User: The target is a LAGLIDADG homing endonuclease domain-containing protein from Hadesarchaea archaeon B3_Hades, and the design is an 81-residue minibinder.

Target: MKALTGYEQGFLEGVIDGEGHLYAYESRQQKKWTHWHVGLSIANNSKKLLEKVEQIVGKGSWICKNGKSWELRYSSNTLRWLLPQLNLIVNREKKEKILKILSILKHGRNRFTPSYDNRIRAILSIKSP

Starting design: HLRKEYEEDAKELIKKFNKLHKEYQETEKEIKKLEKEVEANPGDKKLEKRLKRYEKIQSRMSYMLTDMQDLIEDYKEAINQ

Modelled complex:
């Protein structure tokens, strides 16, 4: 867990609003239950930009090429401490939804049951057209 | 008895993570070989498409590894509760 400087906040806010994608989706795990994958993906033609993000945030996924661009991903555990420190403009609504989902996933003792799935689907389906 | 189920699921997931991570490293070696072949054969679109396919596969592995790591941490928290 890290407290960001004002420079680091401004840099990340610009990168995430311009190049970032906050996502939440379900996947099937071990044929037993659904798991929710919540994270941030940043894609850019400059690998150096993503390396700078890693210098600030810390290690994420391995930086990999995907087509003409490079991609870096951060999982829910990073987002729990990172997102509250960022004042996003383009992604403000999505950030708020992601933080609600992360609260459900962390505080629910029954996070591996269908009841939390319906709550997350409701949060995601409330998005503006 | 639910805690024991979580512990067994976590152990199995860690084994799958380690296997996939090894496959990721092997895929990275193949990508480096393909990069050299593409550089040596400029304009060969078959080689370029093969390289892009492998890069896409590695990117999917990276995504899966990150999600598995996050899930492993979730199991650890559930076990400690």
């Amino acid at each position: 867990m890290k407290a960001l400087t004002g420079y680091e906040q401004g840099f990340l806010e610009g990168v995430i609003d311009g190049e970032g994608h906050l996502y939440a989706y379900e996947s099937r795990q071990q044929k037993k239950w659904t798991h929710w994958h919540v994270g941030l993906s940043i894609a850019n033609n400059s690998k150096k930009l993503l390396e700078k993000v890693e210098q600030i945030v810390g290690k994420g996924s391995w930086i990999c090429k995907n087509g003409k661009s490079w991609e870096l991903r951060y999982s829910s555990n990073t987002l729990r401490w990172l997102l509250p420190q960022l004042n996003l403009i383009v992604n403000r609504e999505k950030k708020e939804k992601i933080l609600k989902i992360l609260s459900i996933l962390k505080h629910g003792r029954n996070r591996f049951t269908p009841s939390y799935d319906n709550r997350i689907r409701a949060i995601l389906s409330i998005k503006s057209p | 008895h639910l805690r024991k189920e979580y512990e067994e699921d976590a152990k199995e997931l860690i084994k799958k993570f380690n296997k996939l991570h090894k496959e990721y490293q092997e895929t990275e070696k193949e990508i480096k070989k393909l990069e050299k072949e593409v550089e040596a054969n400029p304009g060969d679109k078959k080689l370029e498409k093969r390289l892009k396919r492998y890069e896409k596969i590695q990117s999917r592995m990276s995504y899966m590894l990150t999600d598995m790591q996050d899930l492993i941490e979730d199991y650890k928290e559930a076990i400690n509760q």

How does the design sit?

Advisor: All structures and outcomes here are model predictions, plausible but untested by experiment. Two binder helices lie against the target's strands and loops. In the first, Tyr6 touches target Phe112, Asp9 pairs with target Lys32, and His21 and Tyr24 rest on target Trp62. In the second, Tyr63 and Asp67 hydrogen-bond to target Tyr25, Leu71 and Tyr75 meet target Trp33, and Asp74 forms a salt bridge with target Arg111.

User: What happens with Y6S, D70E and Y75T?

Advisor: This mutant ranks lower than the start and has no reliable docked structure. It removes both binder rings that touch target Phe112 and lengthens Asp70, which hydrogen-bonds to target Ser76 and Asn77. Either change could matter.

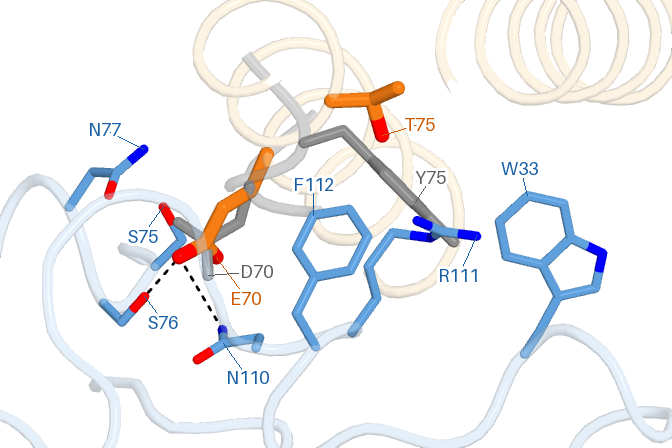
D70E and Y75T near target Trp33, Ser76, Asn77 and Phe112, with old side chains gray, new ones orange and target residues blue. Dashes in these pictures mark polar contacts in a single prediction; the discussion ignores those that don't recur across predictions.

User: How about E55F with Y63W?

Advisor: The pair is predicted to be neutral and is not kept. Binder Phe55 leans on target Lys65 as the glutamate does. Trp63 still meets target Arg73 but hydrogen-bonds to target Glu71 instead of Tyr25, perhaps an even trade.

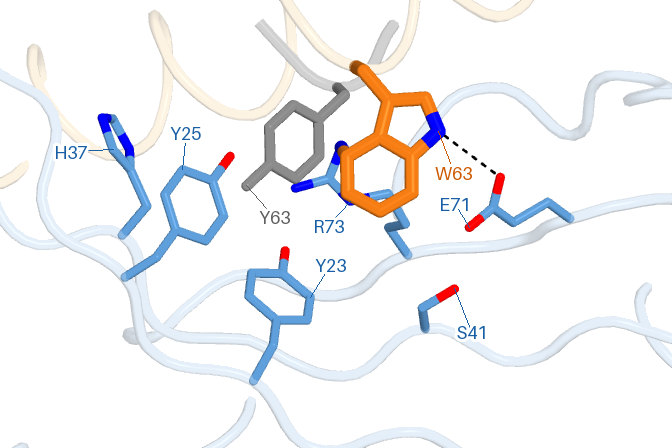
Y63W with target Tyr25, Glu71 and Arg73.

User: And D9H with D74L?

Advisor: They are predicted to be deleterious. The binder gives up the acids that pair with target Lys32 and Arg111, but the model cannot place the mutant with confidence, so the cause is uncertain.

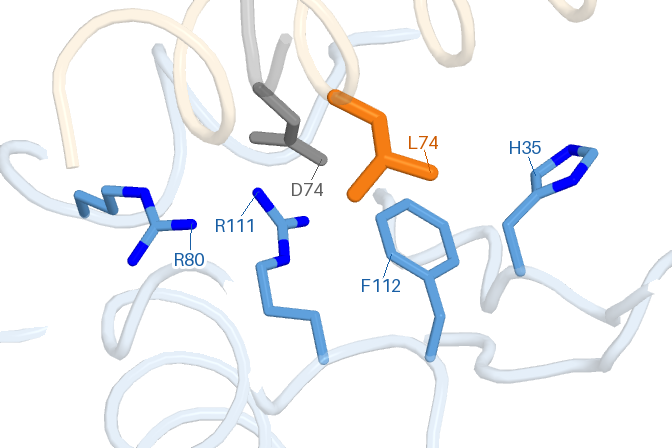
D74L with target His35, Arg111 and Phe112.

User: What does Q81N do?

Advisor: It is predicted to be tolerated, with no gain, so the start remains the working design. The binder's terminal glutamine has no consistent partner, and asparagine only grazes target Arg109.

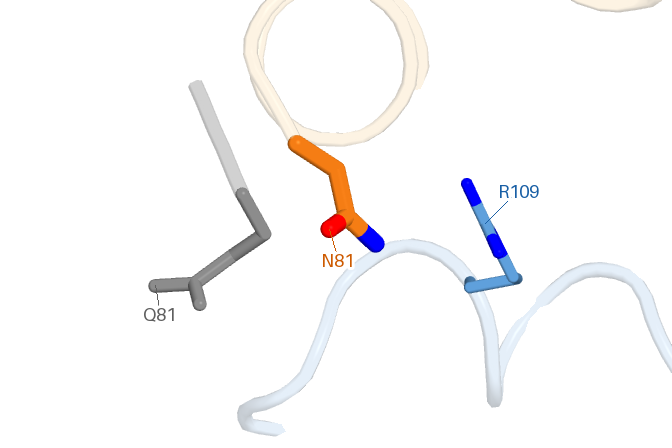
Q81N beside target Arg109.

User: What about D9T, K16Q and D70N?

Advisor: The mutant is predicted to bind worse, and its placement is unresolved. Binder Lys16 only brushes target Gln30, so losing Asp9's salt bridge or altering Asp70's hydrogen bonding seems a likelier cause, though neither is isolated.

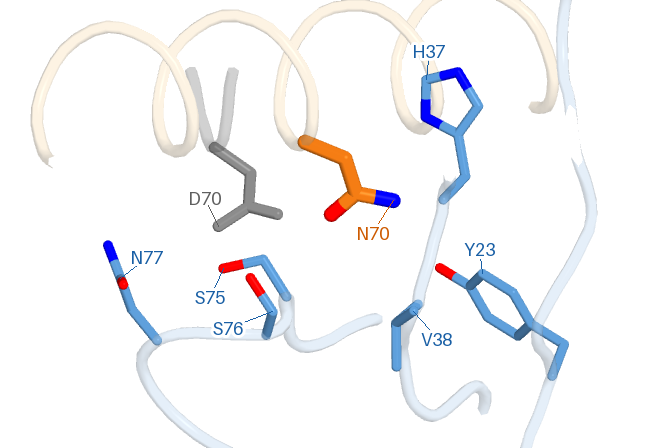
D70N with target Ser75, Ser76 and Asn77.

User: How do E55Q, Y75F and E77K fare?

Advisor: Together they are predicted to be damaging, and no dependable pose emerges. Binder Glu55 lies against target Lys65 and Glu77 is near target Lys106, so a more positive binder may suit these surroundings poorly. The effect of dropping the hydroxyl from binder Tyr75 cannot be separated out.

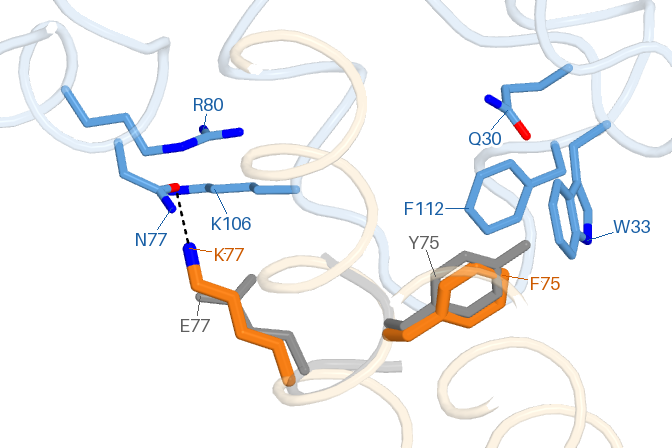
Y75F and E77K with target Trp33, Lys106 and Phe112.

User: What comes of T66L with D74S?

Advisor: This mutant ranks far higher and becomes the working design. Binder Thr66 hardly reaches target Ser61 and Ser75, whereas leucine nestles against both and against target Arg73 and Tyr74, plausibly filling underused space. Binder Ser74 swaps the salt bridge to target Arg111 for a hydrogen bond and touches target Phe112, while binder Asp70 takes over the charge pairing. The two substitutions share the credit.

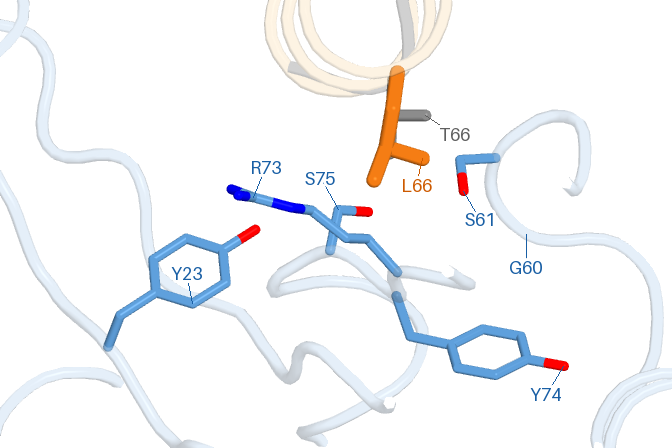
T66L with target Ser61, Arg73, Tyr74 and Ser75.

User: What is the effect of Y63R?

Advisor: It is predicted to be deleterious and is dropped. The binder's tyrosine lies against target Arg73, and arginine puts a second positive charge there. Repulsion probably explains the decline, and binder Gln58 and Ser62 also lose their contacts with target Cys64 and Trp62.

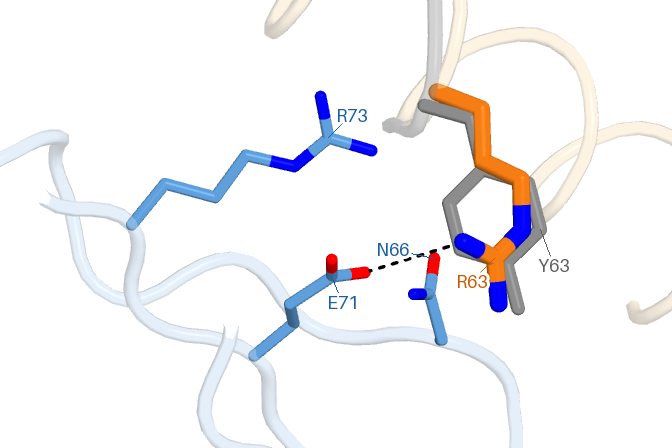
Y63R near target Asn66, Glu71 and Arg73, with the old binder overlaid on the new pose.

User: And Y75F alone?

Advisor: It is predicted to be beneficial and joins the working design. Binder Phe75 keeps target Trp33 but leaves Phe112. Binder Asp9 gains a hydrogen bond to that tryptophan, and Glu12 replaces Glu5 in pairing with target Lys32. Removing the hydroxyl may let this loop settle closer. The earlier mutant containing Y75F may therefore have suffered from its other substitutions, although the background differs.

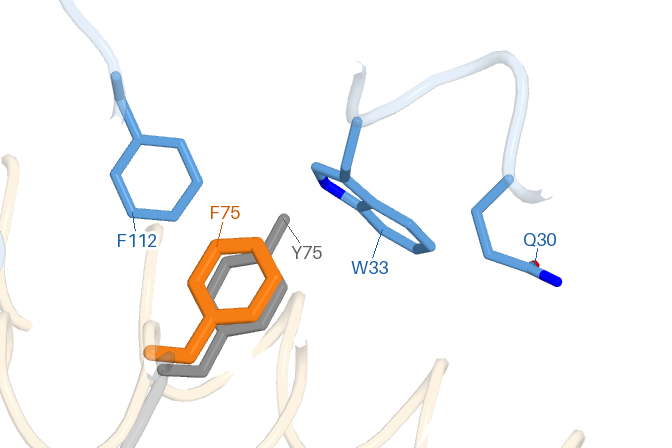
Y75F with target Gln30, Trp33 and Phe112.

User: What about Y24F, L66M and S74T?

Advisor: The mutant is predicted to bind far worse, so it is set aside. Each new side chain keeps its predecessor's partners, and the direct contacts do not explain the drop. Elsewhere, binder Leu13 loses target Trp33, and Phe17 and Ser62 lose target Trp62, hinting that small shape changes disturb the wider fit.

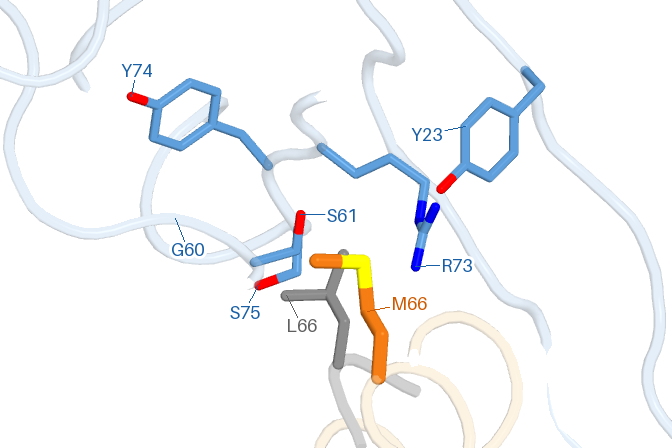
L66M with target Ser61, Arg73, Tyr74 and Ser75.

User: How does E55K with Q81L turn out?

Advisor: It ranks much lower, with no trustworthy pose. Binder position 55 turns positive beside target Lys65, and position 81 turns hydrophobic where it skims target Lys106 and Arg109. Repulsion at 55 is plausible but unproven.

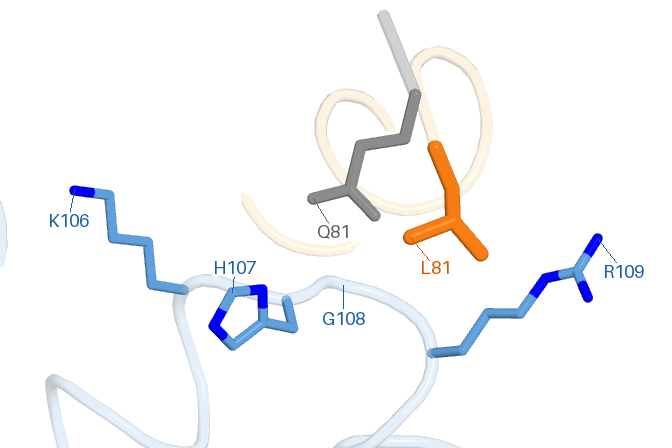
Q81L with target Lys106, His107, Gly108 and Arg109.

User: And D9E, Y63E and L65I?

Advisor: These substitutions are predicted to be strongly damaging. Binder Glu63 forms a salt bridge with target Arg73 but loses the ring's contacts with target Tyr25 and Gln29. Binder Glu9 still touches target Trp33, without aspartate's hydrogen bond or its pairing with target Lys32, while Ile65 stays on target Trp62. The new charge pair apparently cannot offset the losses.

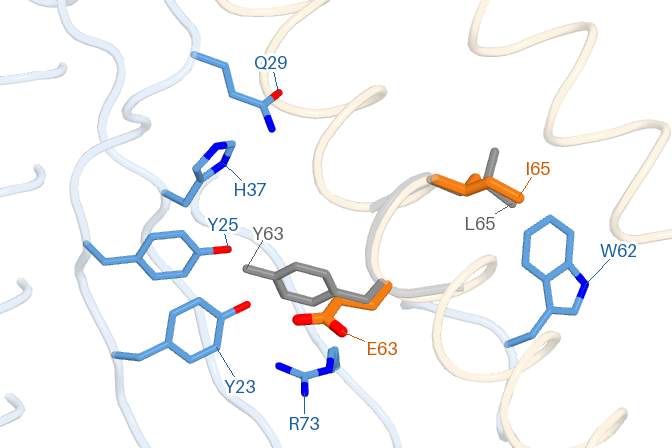
Y63E and L65I with target Tyr25, Gln29, Trp62 and Arg73.

User: What do Y6W and D9L do?

Advisor: The pair is predicted to bind much worse. Binder Trp6 reaches target Arg109 and Phe112, which the tyrosine hardly does, but Leu9 holds neither target Lys32 nor Trp33. The binder shifts, and its Glu12 and Leu13 lose contacts with the same loop. Added bulk may be prying this end away.

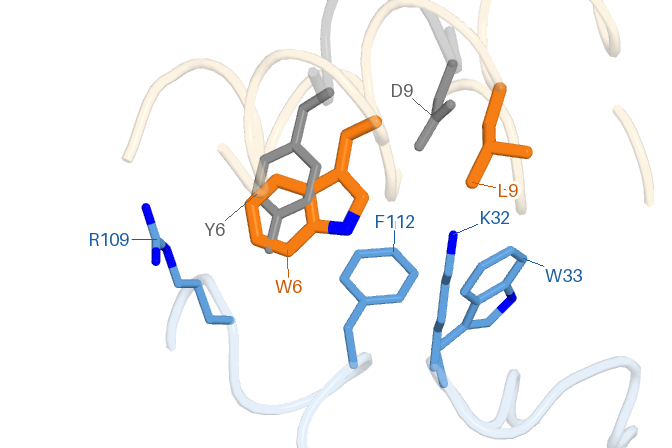
Y6W and D9L with target Lys32, Trp33, Arg109 and Phe112.

User: What about Y24F, E73D and E77D?

Advisor: The combination is predicted to be advantageous and becomes the working design. Binder Phe24 rests on target Trp62 and Cys64 just as tyrosine does. Binder Asp73 hydrogen-bonds to target Asn77, where glutamate has no stable partner, and Asp77 loses only faint contacts. The new bond may help, but no substitution is isolated. Y24F alone now seems unlikely to explain the steep decline alongside L66M and S74T.

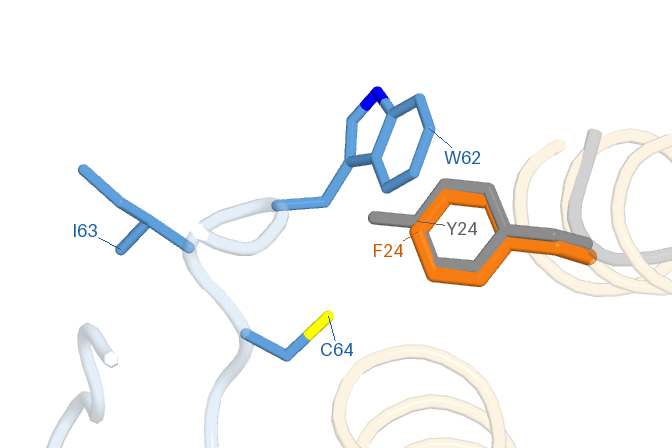
Y24F with target Trp62, Ile63 and Cys64.

User: How do E12I and K52L compare?

Advisor: They are predicted to be neutral and are not adopted. Binder Ile12 keeps target Trp33 but cannot pair with target Lys32, and Leu52 loses a glancing contact with target Gly67. Glu12's salt bridge appears dispensable here.

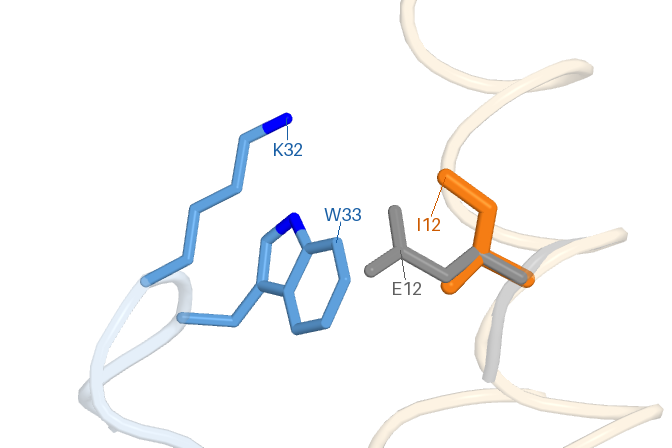
E12I with target Lys32 and Trp33.

User: And E28Q?

Advisor: It ranks lower and is discarded. Neither side chain at binder position 28 holds any target residue, so direct contacts offer no explanation. Farther off, binder Leu66 loses target Ser61, and Asp70 replaces Asp67 in hydrogen-bonding to target His37.

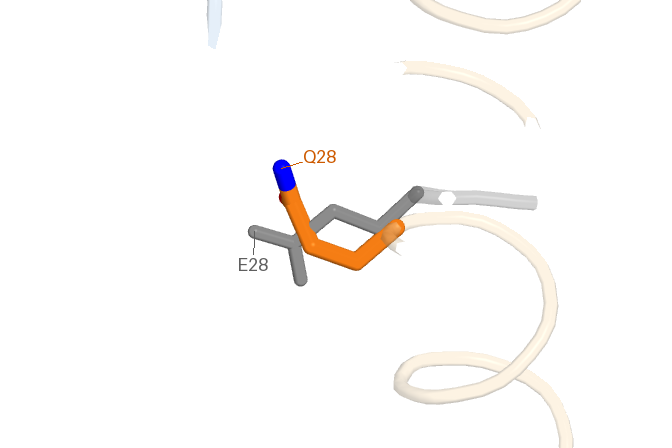
E28Q, with no target residue near enough to draw.

User: What does D9A do?

Advisor: It is predicted to be tolerated, with no advantage, so Asp9 stays. Alanine still touches target Trp33 but loses the polar bonds. Binder Glu5 picks up target Lys32 and Trp33 as Glu12 lets go. Neighbors apparently compensate, so charge loss alone probably does not explain the earlier declines involving position 9.

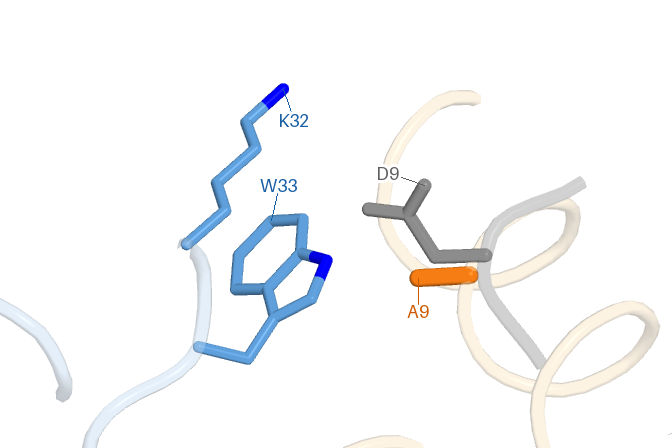
D9A with target Lys32 and Trp33.

User: Which design is best overall, and what does this target want?

Advisor: The best carries Y24F, T66L, E73D, D74S, Y75F and E77D. It ranks far higher than the start, and its interface is predicted with confidence.

Final design: HLRKEYEEDAKELIKKFNKLHKEFQETEKEIKKLEKEVEANPGDKKLEKRLKRYEKIQSRMSYMLLDMQDLIDSFKDAINQ

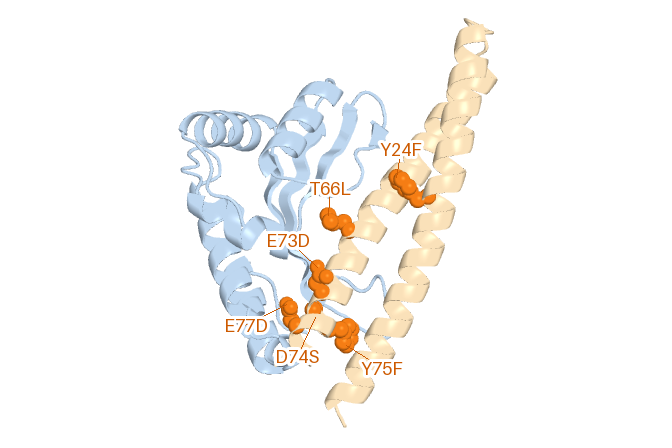
The whole final complex, with the target pale blue, the binder pale orange and side chains that differ from the start as orange spheres.

The predictions favor covering two target tryptophans. Binder Phe17, His21, Phe24 and Leu65 surround Trp62, while Leu13, Leu71 and Phe75 meet Trp33. Phenylalanine at 75 is the one gain traced to a single substitution.

In the binder's second helix, they favor leucine at 66 against target residues 73 to 75, together with serine at 74, and an aromatic ring at 63 beside target Arg73. Short acids suit the polar patches: binder Asp67 hydrogen-bonds to target Ser27, Gln29, His35 and His37, and Asp73 to target Asn77. Target Lys32 finds an acid at binder position 5, 9 or 12, and these seem partly interchangeable.

The predictions disfavor arginine at binder position 63 and glutamine at 28. On weaker evidence from combined substitutions, they also argue against lysine at 55, glutamate at 63, extra bulk at 6 and 9, replacing Asp70, and altering the Leu66 and Ser74 pair.